Substitutions in a minibinder against a lumazine-binding protein

The target is a lumazine-binding protein from Flavobacteriaceae: MKRFSFSLLFFCLTFTISAQNSSEEEAIKKTVETFFEGFHARDSVIMKSVLADGVIVQTIGKAKSGEIKLHQEDIHKVLKGIVSIPLDTDFKEVLHSFEIKIDGAMANAWTPYSLYINEEFSHCGVNNFQLFKENGDWKIIYLIDTRRREGCEEKKLK

The starting minibinder is: GESSEGLTEDEQEERFERLMKRLLILVYLKQMGGPGEEAQIEELFKRYMKELLAASPSVQARVMASLVRYLRKYPDNPAVREVAFLIIRAYLNR

Predicted complex (target, then binder):
């Protein structure tokens, strides 16, 4: 009985940990999706709701010269700029998948994406999110993306 | 891919508006400091101007009038200003 009870307790702990990680993955996914909901809606309040204070945002892309460059974006300029985009302009970032890793209050989300402007393909890449769980809520503390037009998974919006 | 062949003047104007709005998003991304948009902006701008200058004088006039109305609707939008200025300057220097 004690050995069976110990084995059952260990199984229950393993199941509880697995369920907690699955729930955390959904919460992290929701944080990322909320960021893009705000982006698509031109709603800086929604976007800011999932950003930590002092969030770092960067982009890697090919300059006109052909040189691969890293650029750090000013998040305040980004948030101000998004609300300035006219609502009759259509664009959509489609996330193809989520690969999520979690260690306590830290997480990473790797999200391949395609950007469409007026339903036409613009570019693709990967978003790499770093997240911190602050007071029960997952916040984005670092985002870096790549932007390219070659080696893209899909060129048509479906 | 889509050409203006067989399009009405209204349909041609709508196509130029779609291309202009595409330029707007790319310019917005560039103004946020993105390093990858410059080549796409240049390619699309060259295509836009080539197609515009090949269109009838009536379509050209309608597209330019539409661009001015868009500027008036969004006078403080930095991306709208940059795109409109880029097109108007090129058109006047044709």
């Amino acid at each position: 009985m004690k050995r069976f009870s110990f084995s059952l307790l260990f199984f229950c702990l393993t199941f509880t940990i697995s369920a907690q990680n699955s729930s955390e993955e959904e919460a992290i996914k929701k944080t990322v999706e909320t960021f893009f909901e705000g982006f698509h809606a031109r709603d800086s309040v929604i976007m800011k709701s999932v950003l930590a204070d002092g969030v770092i945002v960067q982009t890697i892309g090919k300059a006109k010269s052909g040189e691969i460059k890293l650029h750090q974006e000013d998040i305040h300029k980004v948030l101000k700029g998004i609300v300035s985009i006219p609502l009759d302009t259509d664009f959509k970032e489609v996330l193809h998948s989520f690969e999520i890793k979690i260690d306590g209050a830290m997480a990473n989300a790797w999200t391949p994406y395609s950007l469409y402007i007026n339903e036409e393909f613009s570019h693709c890449g990967v978003n790499n999110f770093q997240l911190f769980k602050e007071n029960g809520d997952w916040k984005i503390i670092y985002l870096i993306d790549t932007r390219r037009r070659e080696g893209c998974e899909e060129k048509k919006l479906k | 891919g889509e050409s203006s062949e067989g399009l009405t003047e209204d349909e041609q104007e709508e196509r130029f508006e779609r291309l202009m709005k595409r330029l707007l998003i790319l310019v917005y991304l560039k103004q946020m400091g993105g390093p990858g948009e410059e080549a796409q902006i240049e390619e699309l701008f060259k295509r836009y101007m080539k197609e515009l200058l090949a269109a009838s004088p009536s379509v050209q006039a309608r597209v330019m009038a539409s661009l001015v109305r868009y500027l008036r609707k969004y006078p403080d939008n930095p991306a709208v200003r940059e795109v409109a200025f880029l097109i108007i300057r090129a058109y006047l220097n044709r």

All structures here, and all verdicts on whether binding rises, falls or holds, are computed rather than measured.

What are asparagine in place of the binder's Arg22 and isoleucine in place of its Glu42 likely to do to binding? The originals form salt bridges with the target's Glu120 and Lys64, respectively. They likely diminish it. No reliable bound structure emerges, perhaps because both charge pairs are gone.

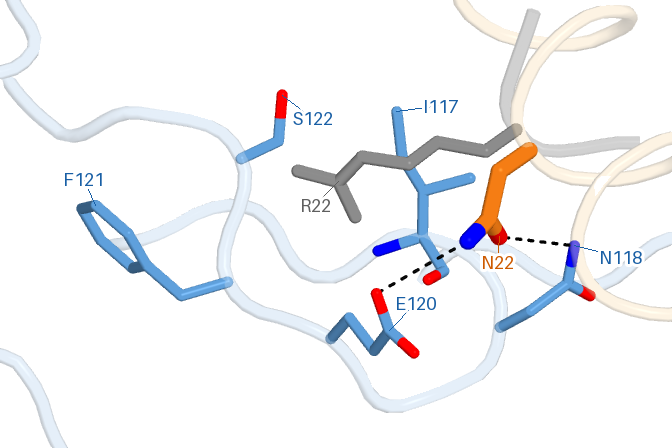
Asparagine (orange) in place of Arg22 (gray), with target residues including Ile117 and Glu120 in blue. Only one of the repeated predictions is pictured each time, with dashes for its possible hydrogen bonds; some don't hold up in repeat predictions, and the text doesn't count them.

Would aspartate in place of Ser4, glutamate in place of Lys46 and threonine in place of Asn77 help or hurt? Only Asn77 steadily touches the target, at Ser84. They are predicted to help, and all three are kept. Thr77 retains a hydrogen bond to that serine's backbone and adds one to its side chain, a plausible but unisolated cause.

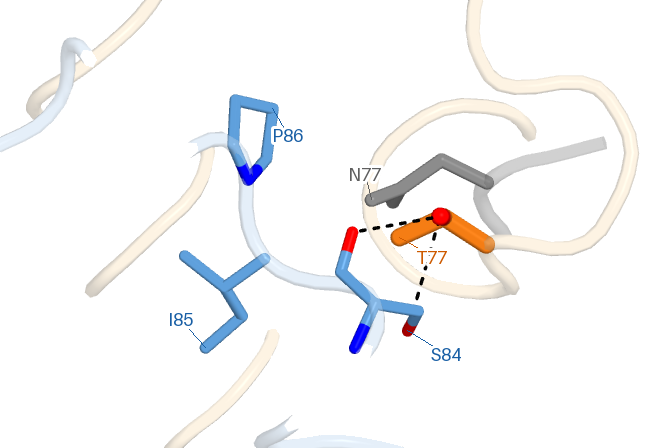
Threonine in place of Asn77, beside target Ser84, Ile85 and Pro86.

Does glutamine in place of Leu29, whose backbone hydrogen-bonds to the target's Arg147, damage the interface? Yes, binding likely suffers badly, and no dependable complex is modelled. Glutamine could make the same backbone bond, so the loss may lie in leucine's hydrophobic packing.

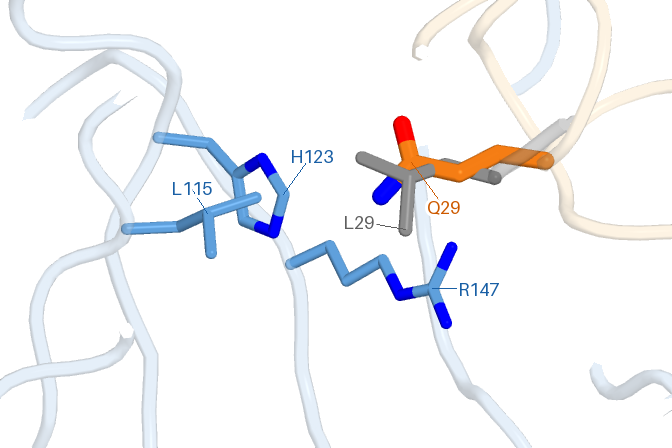
Glutamine in place of Leu29, near target Leu115, His123 and Arg147.

What is histidine in place of Gln40, which hydrogen-bonds to the target's Ser122 and rests against its Arg149, likely to do? Likely nothing, so glutamine stays. Histidine lies against both residues without those hydrogen bonds, which suggests they are dispensable.

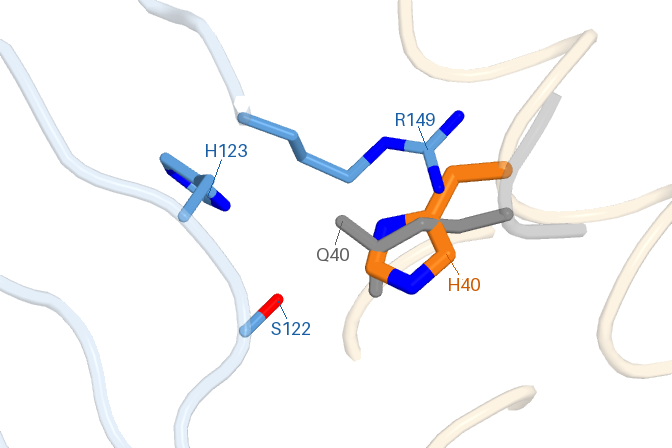
Histidine in place of Gln40, beside target Ser122 and Arg149.

Would phenylalanine in place of Arg22, valine in place of Leu26 and histidine in place of Met32 help or hurt? On the target, the arginine holds Ile117, Glu120 and Phe121, the leucine touches Ile117, and the methionine Val78. They are predicted to hurt greatly. The binder cannot be placed with confidence, and the blame cannot be divided.

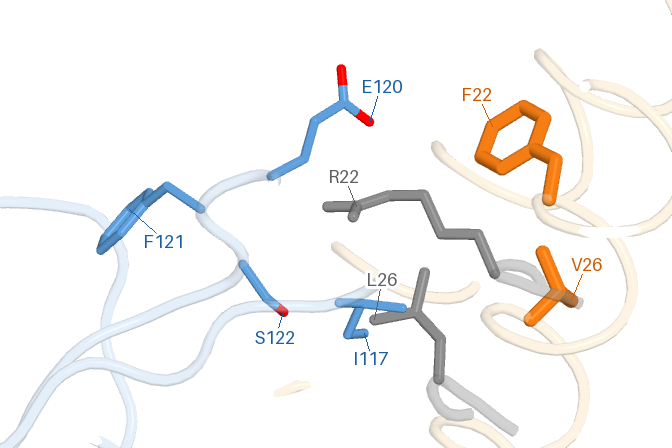
Phenylalanine in place of Arg22 and valine in place of Leu26, overlaid on the earlier pose near target Ile117 and Glu120.

Does leucine in place of that same Arg22, with nothing else changed, damage the interface? Yes, binding likely suffers severely, again without a trustworthy structure. Asparagine, phenylalanine and leucine all lack arginine's charge and reach, which probably secure the target's Glu120 and the nearby backbone.

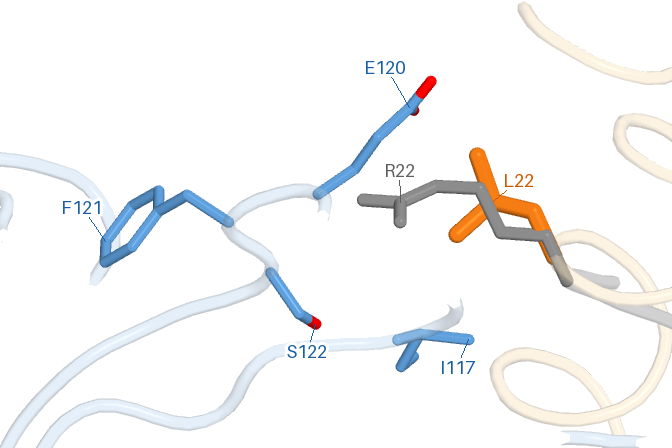
Leucine in place of Arg22, near target Ile117, Glu120 and Phe121.

What is aspartate in place of Glu42, the partner of the target's Lys64, likely to do to binding? Likely enhance it, making this the best design so far. The salt bridge survives, and the backbone of the binder's Arg18 gains a hydrogen bond to the target's Asn118. The shorter acid may give up less freedom when it pairs.

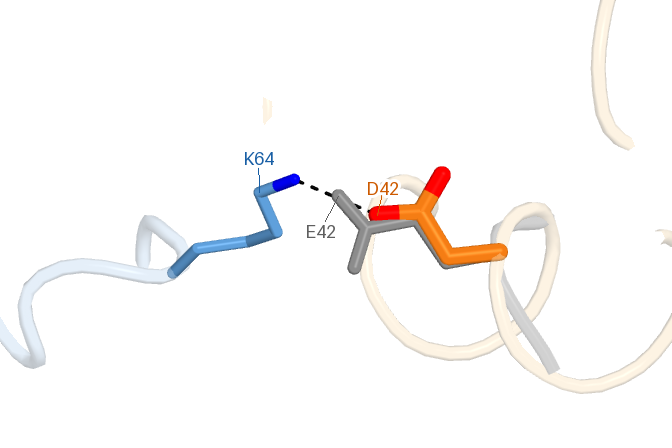
Aspartate in place of Glu42, beside target Lys64.

Would tyrosine in place of that Arg18 and histidine in place of Tyr28 help or hurt? Tyr28 lies against the target's Gly81, Ile82 and Ile85 and hydrogen-bonds to the backbone there. The prediction is that they hurt. Tyr18 adds contacts with the target's Asn118 and Glu120, but His28 keeps only Ile85, so the smaller ring may cost more than Tyr18 supplies.

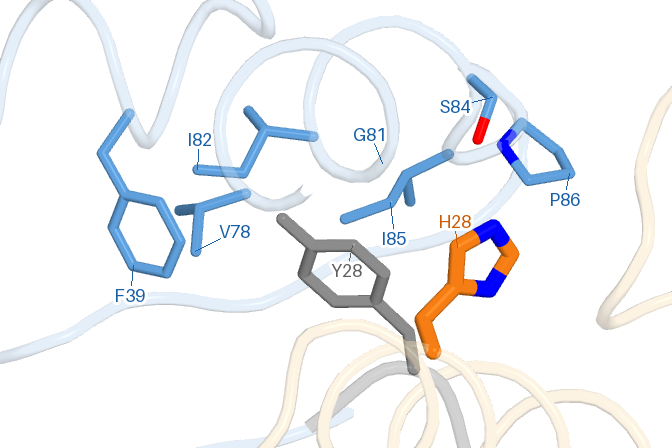
Histidine in place of Tyr28, near target Gly81, Ile82 and Ile85.

Do tyrosine in place of Phe16 and histidine in place of Gln40 damage the interface? Phe16 has no lasting target contact, while Gln40 still bonds to the target's Ser122. No, they likely benefit binding greatly, and both are carried forward. His40 hydrogen-bonds to the target's Arg149, and the binder shifts, bringing its Lys21 to the target's Asn118 and its Leu24 to the target's Asp88. Tyr16 stays off the interface and His40 was neutral earlier, so the gain may depend on the combination.

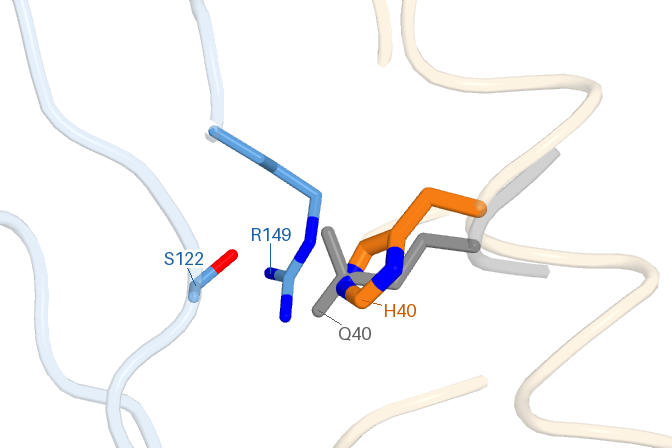
Histidine in place of Gln40, with target Ser122 and Arg149.

What are glutamine in place of Met32 and tyrosine in place of Glu38 likely to do? Met32 now covers the target's Gly81, Ile82 and Ile85, while Glu38 grazes the target's Lys64. They likely diminish binding sharply. The binder moves, with Gln32 on the target's Val78 and Tyr38 bonded to its Arg147. Taking methionine off a hydrophobic patch may be the main cost.

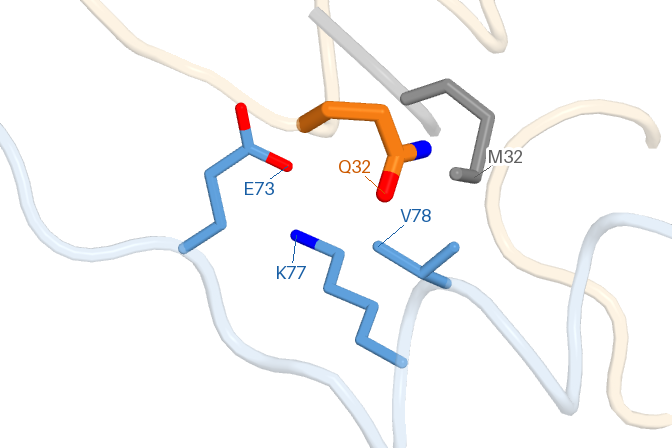
Glutamine in place of Met32, with the old binder overlaid on the new pose near target Lys77 and Val78.

Would histidine in place of Gln31 and alanine in place of Tyr70 help or hurt? Gln31 hydrogen-bonds to the target's Gly81 and Ser84, and Tyr70 lies on the target's Pro86 and bonds to its Asp88. They are expected to hurt a great deal. His31 keeps only the glycine and Ala70 loses touch altogether; either loss could matter.

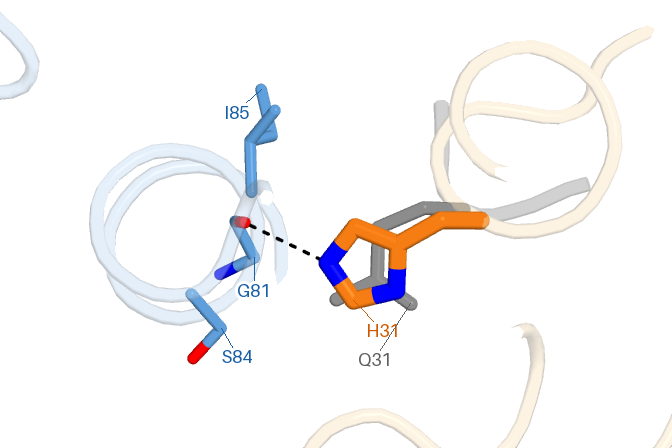
Histidine in place of Gln31, near target Gly81, Ser84 and Ile85.

Does glutamate in place of Gly36, which just brushes the target's Lys62 and Ala63, damage the interface? Yes, binding likely suffers heavily. Glu36 bonds backbone to backbone with that lysine, and the binder shifts, losing the contacts its Lys21 and Leu24 had gained. Perhaps this design cannot fit the side chain without moving.

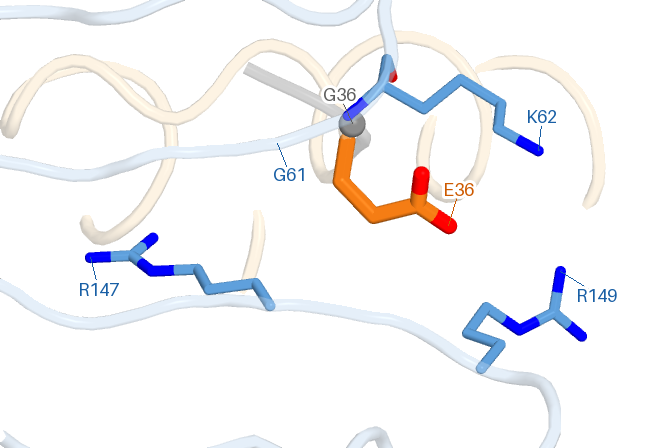
Glutamate in place of Gly36, near target Gly61, Lys62 and Arg147.

What are glutamine in place of Tyr28 and alanine in place of Glu38 likely to do? Tyr28 now nestles among the target's Ile85, Phe91, Leu115 and Ile117, while Glu38 skims the target's Lys64. They likely weaken binding greatly. Ala38 meets the lysine, but in a shifted complex Gln28 reaches only the target's Gly81 and Ile85. That hydrophobic cluster probably needs a large ring.

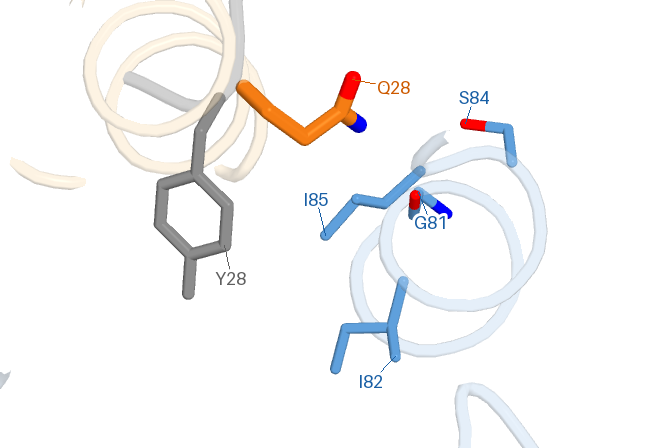
Glutamine in place of Tyr28, with the old binder overlaid on the new pose near target Gly81 and Ile85.

Would phenylalanine in place of Leu23 together with glutamate in place of Gly36 help or hurt? Leu23 has no stable target contact, and Gly36 only its glancing ones. They are predicted to help, and both join the best design so far. Glu36 now lies on the target's Gly61, hydrogen-bonds to its His71 and pairs with its Arg147, despite its acidic Glu73 nearby. Since glutamate alone fared badly, Phe23 makes the difference. It has no steady target contact to explain this, but may alter the binder's internal packing.

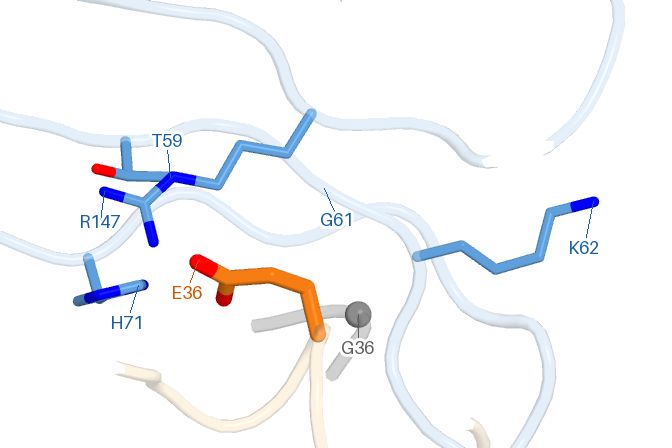
Glutamate in place of Gly36, with target Gly61, His71 and Arg147.

Do alanine in place of Val27 and serine in place of Gln31 damage the interface? On the target, the valine touches Pro86, and the glutamine Gly81, Ser84 and Ile85. Yes, binding likely suffers greatly. Ala27 loses contact and Ser31 hardly reaches the glycine, so both seem too short.

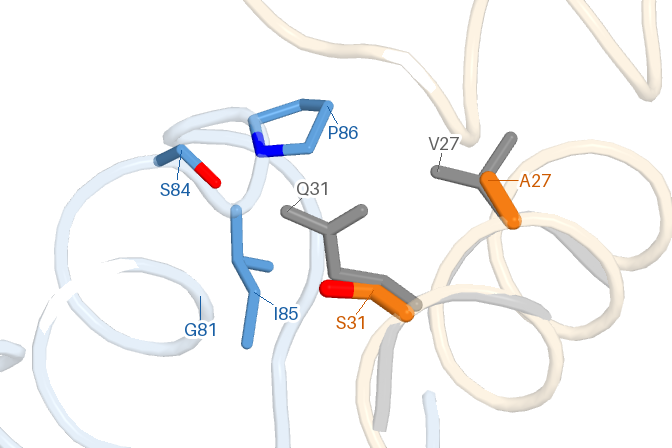
Serine in place of Gln31 and alanine in place of Val27, near target Gly81, Ser84 and Pro86.

What are tryptophan in place of Arg22, arginine in place of Glu36 and glycine in place of Tyr70 likely to do? Their target partners include Glu120, Arg147 and Pro86, respectively. They likely diminish binding steeply. Trp22 trades a salt bridge for a hydrogen bond, Gly70 loses contact, and Arg36 pairs with the target's Glu73 but sits near its positive Arg147. Each could contribute.

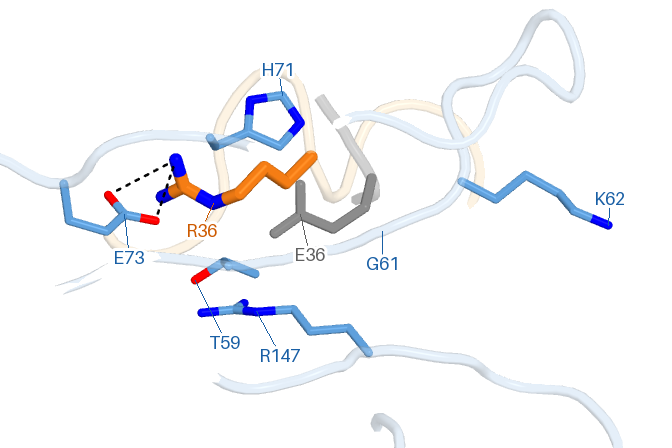
Arginine in place of Glu36, near target His71, Glu73 and Arg147.

Would methionine in place of Glu36, leucine in place of Glu38 and serine in place of Asp42 help or hurt? The first acid pairs with the target's Arg147, the second grazes its Lys64, and the third pairs with that lysine. They are predicted to hurt badly. Met36 and Ser42 still touch their partners, while Leu38 does not. Packing apparently cannot replace the salt bridges on this basic surface.

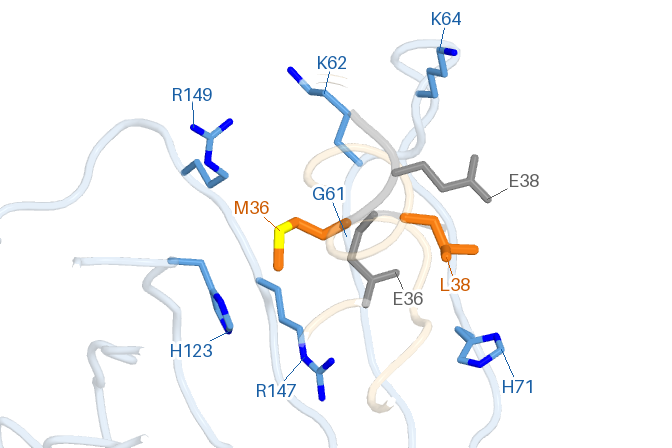
Methionine in place of Glu36 and leucine in place of Glu38, near target Lys64, Arg147 and Arg149.

Do histidine in place of Lys21, methionine in place of Pro35 and leucine in place of Tyr74 damage the interface? On the target, the lysine meets Asn118, the proline His71, and the tyrosine Pro86 and Leu87. Yes, binding likely suffers severely. No reliable complex is modelled, so contacts cannot say which substitution is responsible.

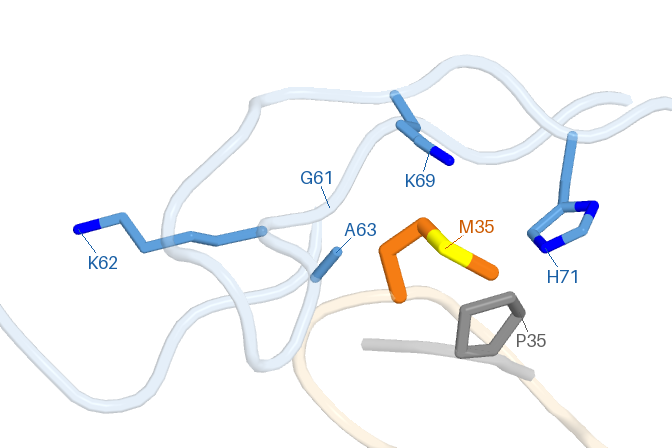
Methionine in place of Pro35, near target Gly61, Lys69 and His71.

The best design overall, predicted to bind far better than the start, carries Asp4, Tyr16, Phe23, Glu36, His40, Asp42, Glu46 and Thr77: GESDEGLTEDEQEERYERLMKRFLILVYLKQMGGPEEEAHIDELFERYMKELLAASPSVQARVMASLVRYLRKYPDTPAVREVAFLIIRAYLNR

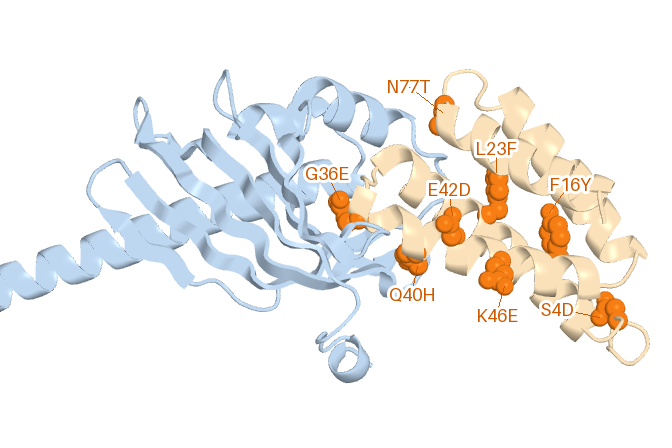
The final complex, with the target pale blue, the binder pale orange and the substituted side chains as orange spheres.

What, then, does this target want? The predictions favor a hydrophobic face on the binder's first helix, with Tyr28 against the target's Ile85, Phe91, Leu115 and Ile117, flanked by the binder's Leu29 and Met32. They favor Val27, Tyr70 and Tyr74 around the target's Pro86, and the polar Gln31 and Thr77 bonding to its Ser84, though most of these were changed only in combination.

Around that core, the predictions favor matched charges: arginine at binder position 22 for the target's Glu120, a short acid at 42 for its Lys64, and glutamate at 36 for its Arg147. Context matters, since the binder's Glu36 helps only alongside Phe23, and its His40, facing the target's Arg149, is part of a gain only alongside Tyr16. The predictions disfavor making the hydrophobic face polar, shortening the side chains that reach the target's Ser84 and Pro86, and removing or reversing the paired charges.